Reshaping a nanobody against a Streptomyces SH3 domain-containing protein

Our starting design is a nanobody that meets its target, an SH3 domain-containing protein from Streptomyces, with all three CDR loops and part of its framework. The structures are predictions, and every verdict on binding is inferred from them, with nothing measured.

The target sequence, possibly one domain of the protein: MRKRTAVLSAFGAAVVALSVPTSAQAATWTPTKATQHAEIRECYRASCASTGVIFPEMPVWWSHYAYNSVGNKWYYVKNDNGNTGWVYCKNLTAGC

The starting nanobody: EVQLVESGGGLVQAGGSLRLSCVASGIILSKSPNAWYRQPPGNERDWVATIRKTKTFYADSVKGRFTVSRDNAKNTLYLQMNSLEPEDTATYYCWDYSKNIWGQGTLVTVSS

Predicted structure:
Amino acid sequence: MRKRTAVLSAFGAAVVALSVPTSAQAATWTPTKATQHAEIRECYRASCASTGVIFPEMPVWWSHYAYNSVGNKWYYVKNDNGNTGWVYCKNLTAGC
Amino acid sequence: EVQLVESGGGLVQAGGSLRLSCVASGIILSKSPNAWYRQPPGNERDWVATIRKTKTFYADSVKGRFTVSRDNAKNTLYLQMNSLEPEDTATYYCWDYSKNIWGQGTLVTVSS
Repeated sequence: MRKRTAVLSAFGAAVVALSVPTSAQAATWTPTKATQHAEIRECYRASCASTGVIFPEMPVWWSHYAYNSVGNKWYYVKNDNGNTGWVYCKNLTAGC
Repeated sequence: EVQLVESGGGLVQAGGSLRLSCVASGIILSKSPNAWYRQPPGNERDWVATIRKTKTFYADSVKGRFTVSRDNAKNTLYLQMNSLEPEDTATYYCWDYSKNIWGQGTLVTVSS
């Protein structure tokens, strides 16, 4: 009877995920709160179009952050209405 | 079928007052945050005030002068605007968070 021991040596599964979240379940969402009313933006500048809003006392989560060209920190968030996008760090208790 | 209809806009002298109404059909306003926005002529739409449950939130430019409220029995959102200034001239829009639905707007003109 042949044993299939060679299968156990396939370590390619240790693909260390330096990858950006590319599938729905790859993102880790961290609870936070809005400090004030703020628009959720489609990019990390105040001039970008709104994709939604956040308010104090509503559920908000963030998954990652970025710095724009002038060095301002923005979080990628979701609200409980399915809106996602970027929010400036001062608008979240997660902070700068 | 889902509709928000604003009314109560008009021409008013500086220092005057207006009350705007927004009647909703096809949704229940109290199940979601509701807001007033305004668009000054030639400018972008700005947030004015929000009501969520019993709590209210205001833009700095209107605090102490404007009051948002809701009559749940009439399914109607209100904006009481006092001490109006020419800078308050805008089209005012009613908005529902859950449905992301806007009304058609009502024009407020404040003359000096």

We number straight along each chain, without an antibody scheme. The target's F55 is surrounded by the binder's P33 in CDR1, T50 in CDR2, and W95 and Y97 in CDR3. Elsewhere in CDR2, R52 and K55 engage the target's E57, and F57 rests on its P56. From the framework, W47 lies against the target's H37 and Y37 hydrogen bonds to its E39. Each round swaps one binder residue in the parent, the best design so far.

We begin in CDR2 with T50->W, replacing a threonine that sits against the target's F55. Computed binding goes down sharply, and the complex no longer has a reliable pose. Tryptophan is probably too bulky for the space beside that ring. We keep the threonine.

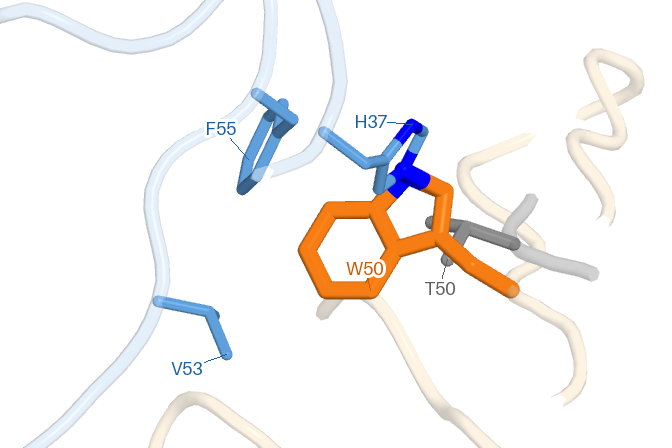
T50->W near the target's H37, V53 and F55, with the old side chain gray, the new one orange and target residues blue. Dashes in these pictures mark polar contacts in a single prediction; the text follows the consensus of the predictions, so the two can differ.

Next comes K55->I, also in CDR2. The lysine lies along the target's E57 and forms a salt bridge with it. Predicted binding hardly moves. Isoleucine cannot pair with the charge and only grazes E57, so the bridge seems to contribute little, as is common where water competes for charged groups. The parent stands.

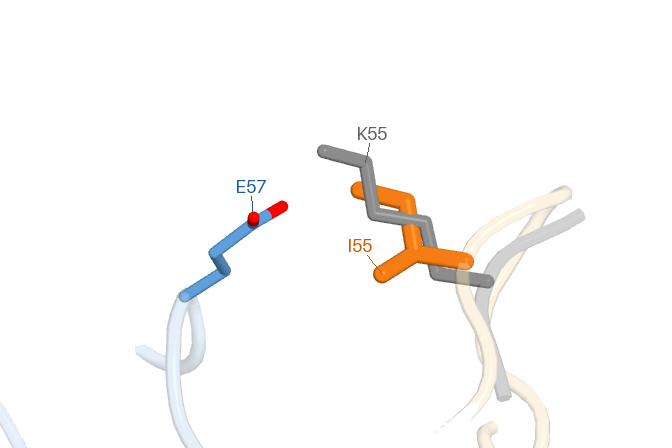
K55->I beside the target's E57.

With R52->I we remove a CDR2 arginine that hydrogen bonds to the backbone of the target's E57. This design is predicted to bind better and becomes the parent. The isoleucine nestles against the target's F55 and M58, and covering those greasy side chains is apparently worth more than the lost hydrogen bond.

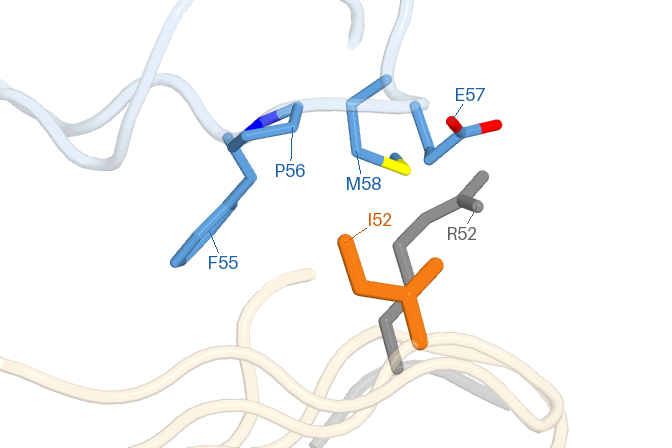
R52->I with the target's F55, P56, E57 and M58.

Over in CDR3, we try Y97->H. The tyrosine contacts the target's V53, F55, M58 and N81, hydrogen bonds to N79 and D80, and uses its backbone for another bond to N81. The variant is predicted to bind far worse, with no trustworthy placement on the target. Histidine is aromatic and can hydrogen bond, but it may be too short to reach the same partners. Tyrosine stays.

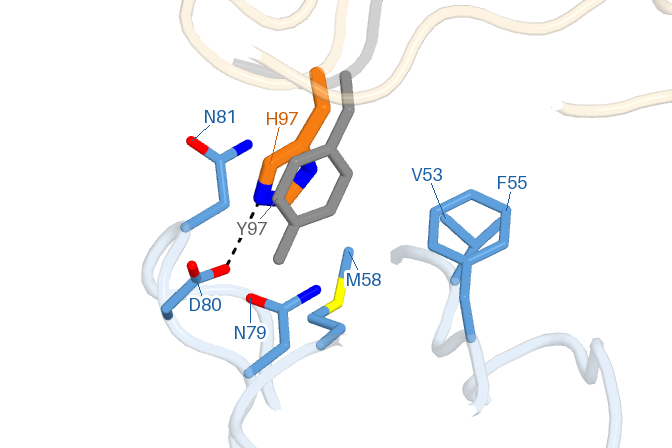
Y97->H among the target's V53, F55, M58, N79, D80 and N81.

Back at the threonine touching the target's F55, the swap is T50->L. Computed binding drops steeply, the pose becomes uncertain, and we discard the swap. Leucine would suit a phenyl ring chemically, but it reaches farther than threonine, which again suggests limited room.

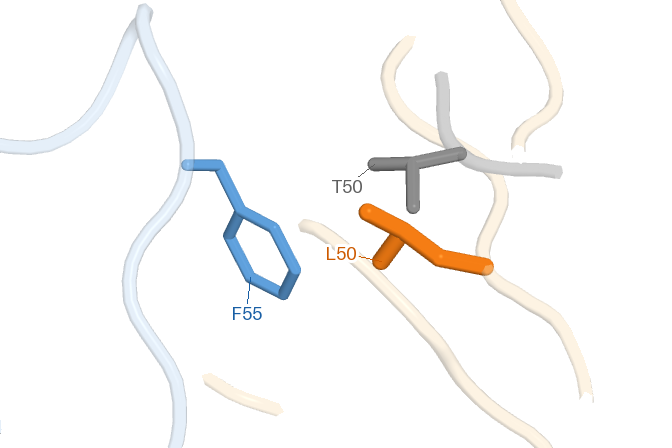
T50->L beside the target's F55.

Y97->F removes only the hydroxyl from the tyrosine that hydrogen bonds to the target's N79 and D80. The result is predicted to bind much worse, so the parent stays. There is no dependable pose to inspect, but so small a chemical change points to the hydroxyl as an anchor.

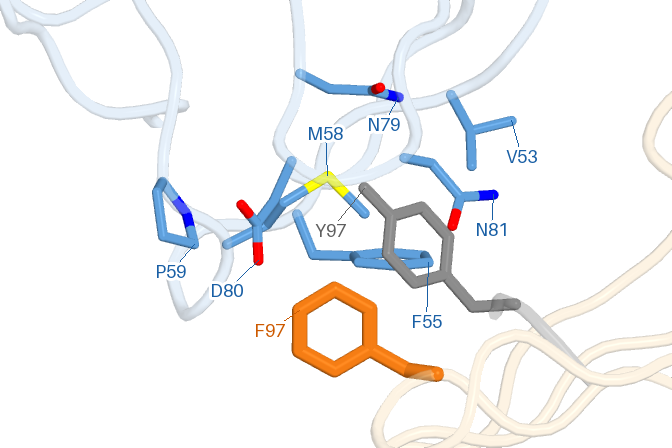
Y97->F with the target's V53, F55, M58, P59, N79, D80 and N81.

Now take Y97->P, where both the side chain and the backbone of the tyrosine bond to the target. Computed binding falls a long way, and no convincing complex emerges. Proline lacks the aromatic ring, the hydroxyl and the backbone NH, and it constrains the loop; any of these could matter. We leave it behind.

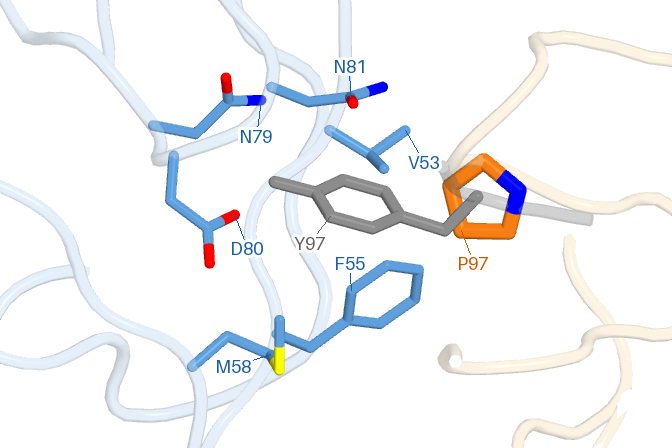
Y97->P laid onto the parent's pose, with the target's V53, F55, M58, N79, D80 and N81.

Y97->D puts an acid in place of the ring that lies on the target's V53, F55 and M58. It is predicted to bind far worse and is dropped. The pose is unresolved, but a short carboxylate would presumably leave that patch uncovered and might repel the target's D80.

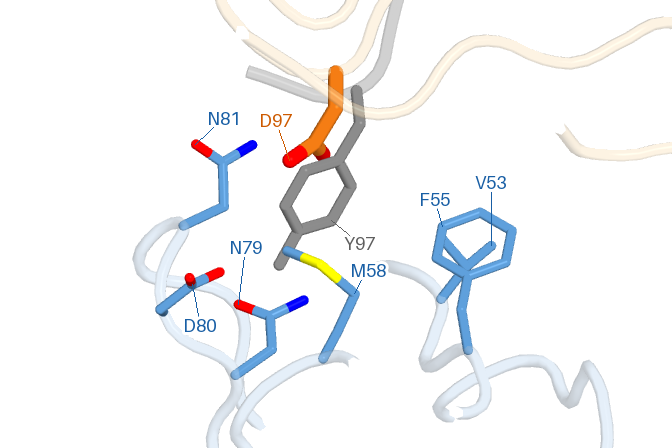
Y97->D overlaid on the parent's pose, among the target's V53, F55, M58, N79, D80 and N81.

The next round is T50->V, again at the threonine against the target's F55. Computed binding goes up, and this is our new parent. Valine keeps the contact, while the binder's W47 now reaches F55 and its Y97 no longer does. Valine has nearly the shape of threonine, with a methyl for the hydroxyl. Set beside tryptophan and leucine, it suggests that a nonpolar group helps here as long as it adds little bulk.

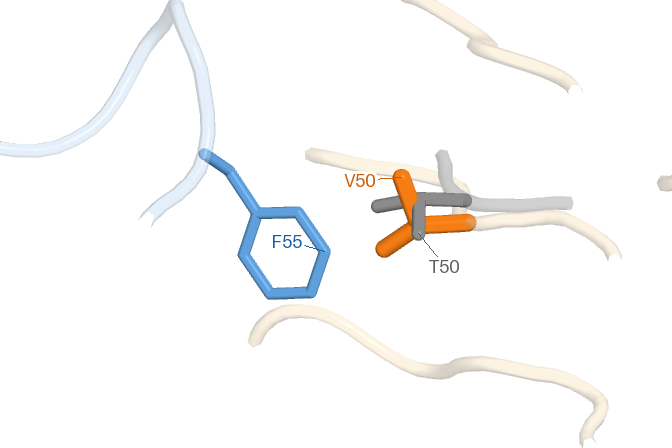
T50->V beside the target's F55.

In CDR3, S98->D replaces a serine that just brushes the target's N81. The design is predicted to bind about as well as before. Aspartate also only skims N81, offering no evident gain, so we keep the serine.

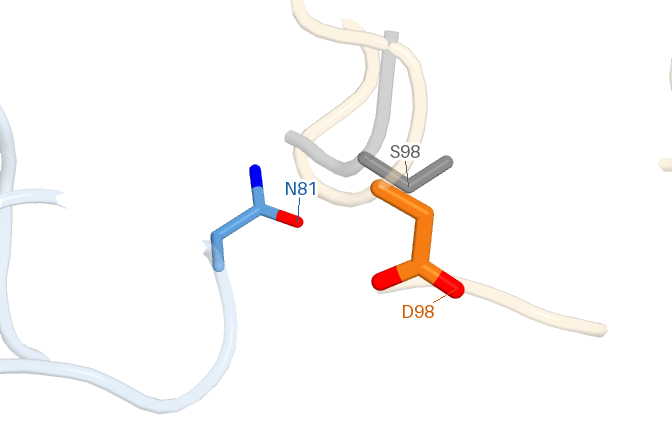
S98->D near the target's N81.

We revisit Y97->F on the parent carrying V50. Here the tyrosine touches the target's V53, M58 and N81 and still hydrogen bonds to N79 and D80. Once more computed binding goes down heavily, and the swap is rejected. This time we can see the contacts: phenylalanine lies against all those residues and keeps the backbone bond to N81, but the bonds to N79 and D80 are gone. The binder's P33 also loses touch with the target's M58. Packing alone does not seem enough.

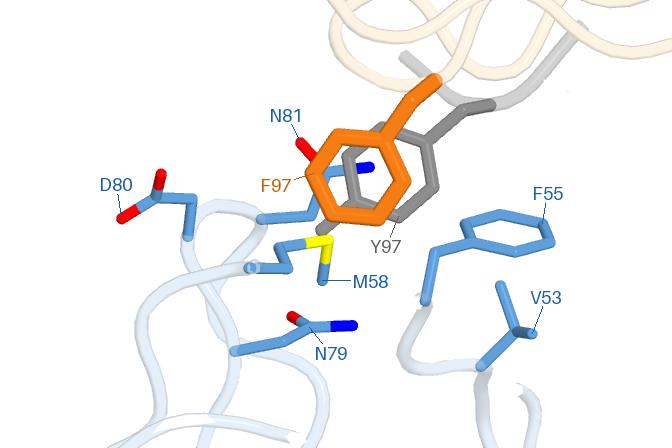
Y97->F among the target's V53, F55, M58, N79, D80 and N81.

F57->V takes us to the CDR2 phenylalanine resting on the target's P56 and E57. This variant is predicted to bind much worse, and its position on the target is unclear. Aromatic rings stack well on proline, and valine probably cannot supply that broad face. Phenylalanine remains.

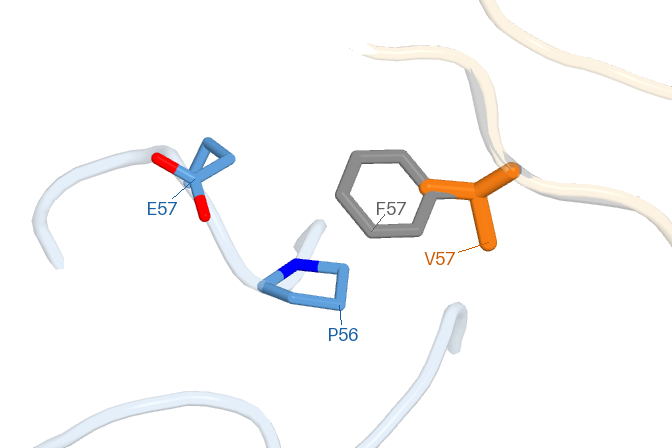
F57->V placed on the parent's pose, beside the target's P56 and E57.

With Y97->L, an aliphatic side chain replaces the tyrosine spanning the target's V53, M58, N79, D80 and N81. Computed binding plunges, leaving no credible pose and the parent unchanged. Leucine could plausibly meet the greasy residues, but its side chain has no hydrogen bonds to offer the polar ones.

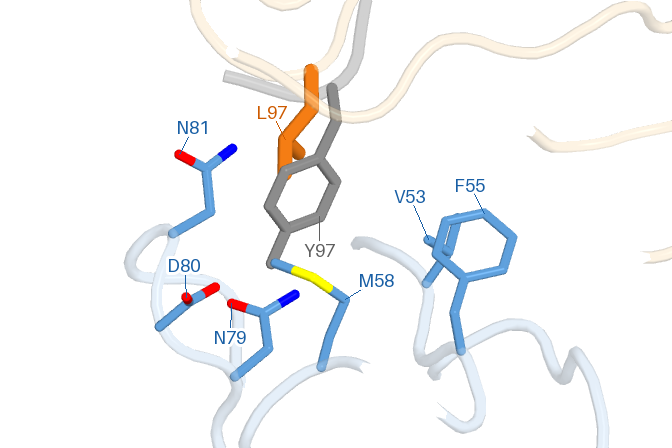
Y97->L set on the parent's pose, with the target's V53, F55, M58, N79, D80 and N81.

Y97->W puts a larger ring system where the tyrosine covers the target's V53 and M58 and bonds to N79 and D80. It is predicted to bind far worse, and we pass it over. Yet tryptophan touches all the old partners plus F55, keeps the backbone bond to N81 and adds a side-chain bond to it. Like phenylalanine, though, it bonds to neither N79 nor D80. Which contacts form appears to matter more than how many.

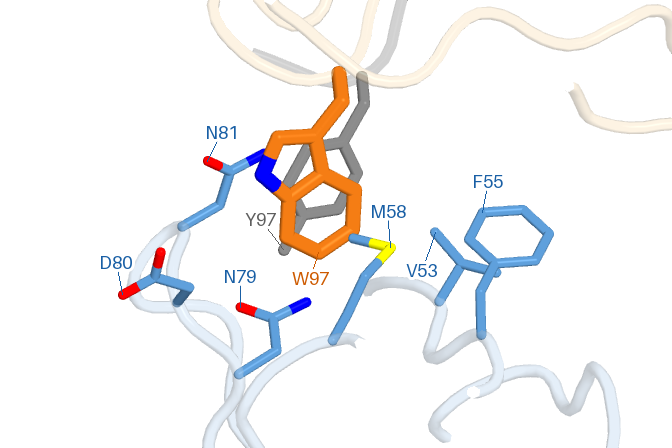
Y97->W among the target's V53, F55, M58, N79, D80 and N81.

Returning to the serine at the fringe of the target's N81, we try S98->M. Computed binding is essentially level. A hydrogen bond forms from this residue's backbone to N81, but the methionine side chain finds no clear partner, which may be why nothing improves. The parent holds.

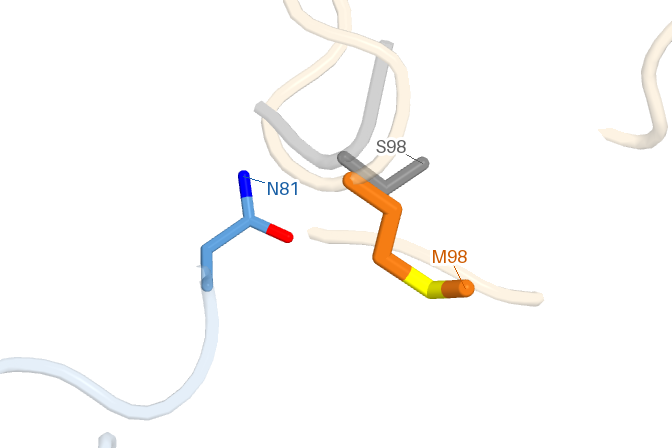
S98->M near the target's N81.

S98->R gives that same serine position, barely in reach of the target's N81, a long basic side chain. The design is predicted to bind better, and it takes over as parent. Arginine forms a salt bridge with the target's D80. Since aspartate and methionine made no real difference, the likely benefit is positive charge combined with reach.

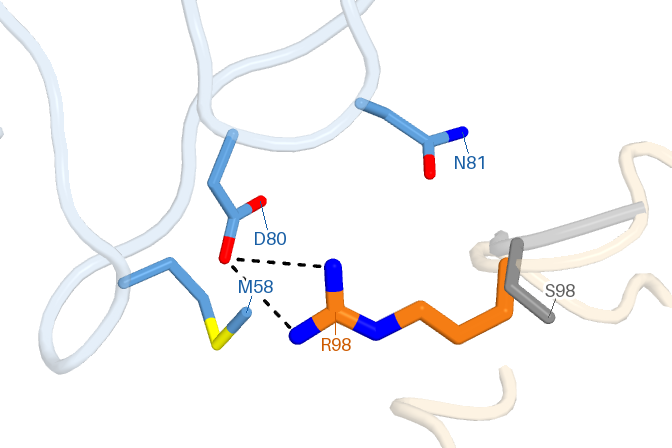
S98->R with the target's M58, D80 and N81.

In CDR2, I52->Y replaces the isoleucine that now lies against the target's F55, E57 and M58. Computed binding goes down, so isoleucine stays. Tyrosine retains only the M58 contact, and an added bond from the binder's Y97 to the backbone of the target's N81 does not make up the difference. The long, flat ring probably fits this spot less snugly than a compact branched chain.

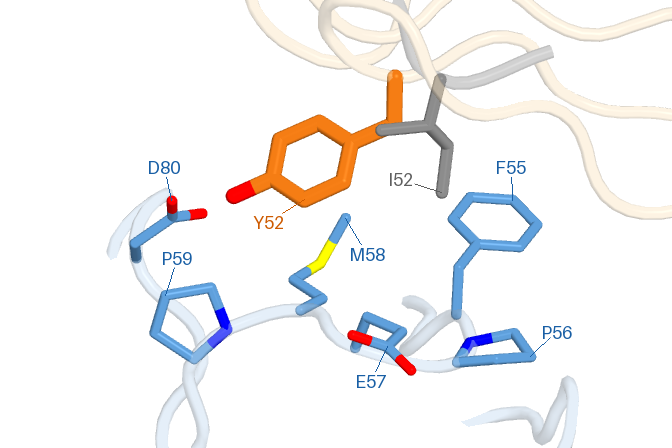
I52->Y with the target's F55, P56, E57, M58, P59 and D80.

Then there is Y97->Q. In this parent the tyrosine touches the target's V53, M58 and N81, hydrogen bonds to D80 and keeps its backbone bond to N81. The variant is predicted to bind far worse, has no well-defined pose and is set aside. Glutamine can hydrogen bond, but it likely needs what it lacks, a rigid ring to cover the patch and aim the polar group.

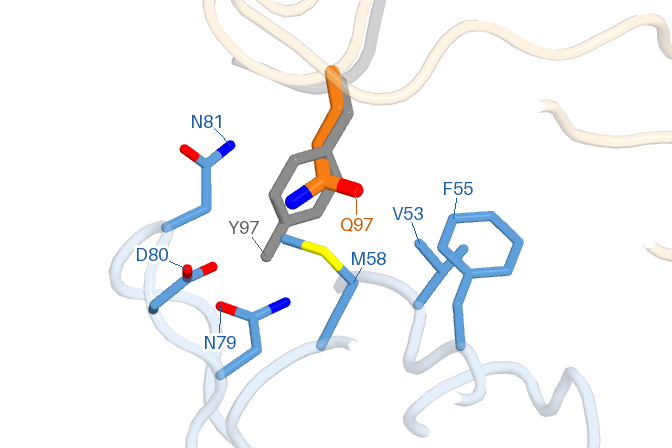
Y97->Q laid onto the parent's pose, with the target's V53, F55, M58, N79, D80 and N81.

The best design overall carries T50->V + R52->I + S98->R. It is predicted to bind far better than the start, and its modelled interface is confident.

Its sequence: EVQLVESGGGLVQAGGSLRLSCVASGIILSKSPNAWYRQPPGNERDWVAVIIKTKTFYADSVKGRFTVSRDNAKNTLYLQMNSLEPEDTATYYCWDYRKNIWGQGTLVTVSS

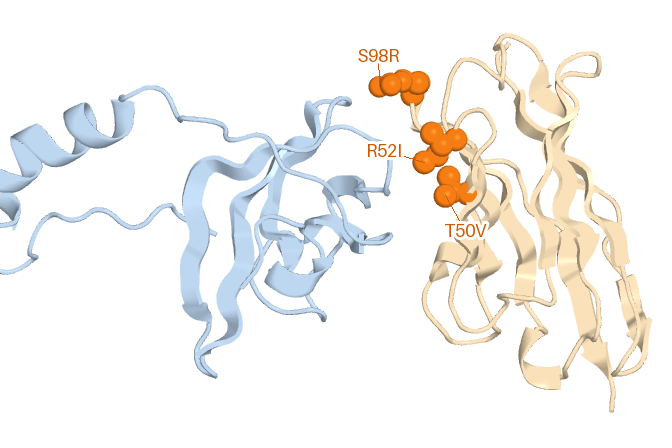
The whole final complex, with the target pale blue, the binder pale orange and the side chains that differ from the start as orange spheres.

So what does this target want? The predictions favor close nonpolar cover over its V53, F55 and M58. On the binder, that means a small, branched valine at 50, avoiding leucine and tryptophan, and an isoleucine at 52 in preference to arginine or tyrosine. The binder's P33, W47 and W95 complete that cover and its Y37 bonds to the target's E39, though none of these was varied.

The predictions also favor keeping two aromatics on the binder: F57 against the target's P56, where valine is costly, and above all Y97, whose ring lies on the greasy patch while its hydroxyl reaches the target's D80. Every substitute tried there, even phenylalanine, sharply lowers computed binding. Beside it, an arginine at 98 is favored for pairing with D80, whereas the salt bridge from the binder's K55 to the target's E57 looks dispensable.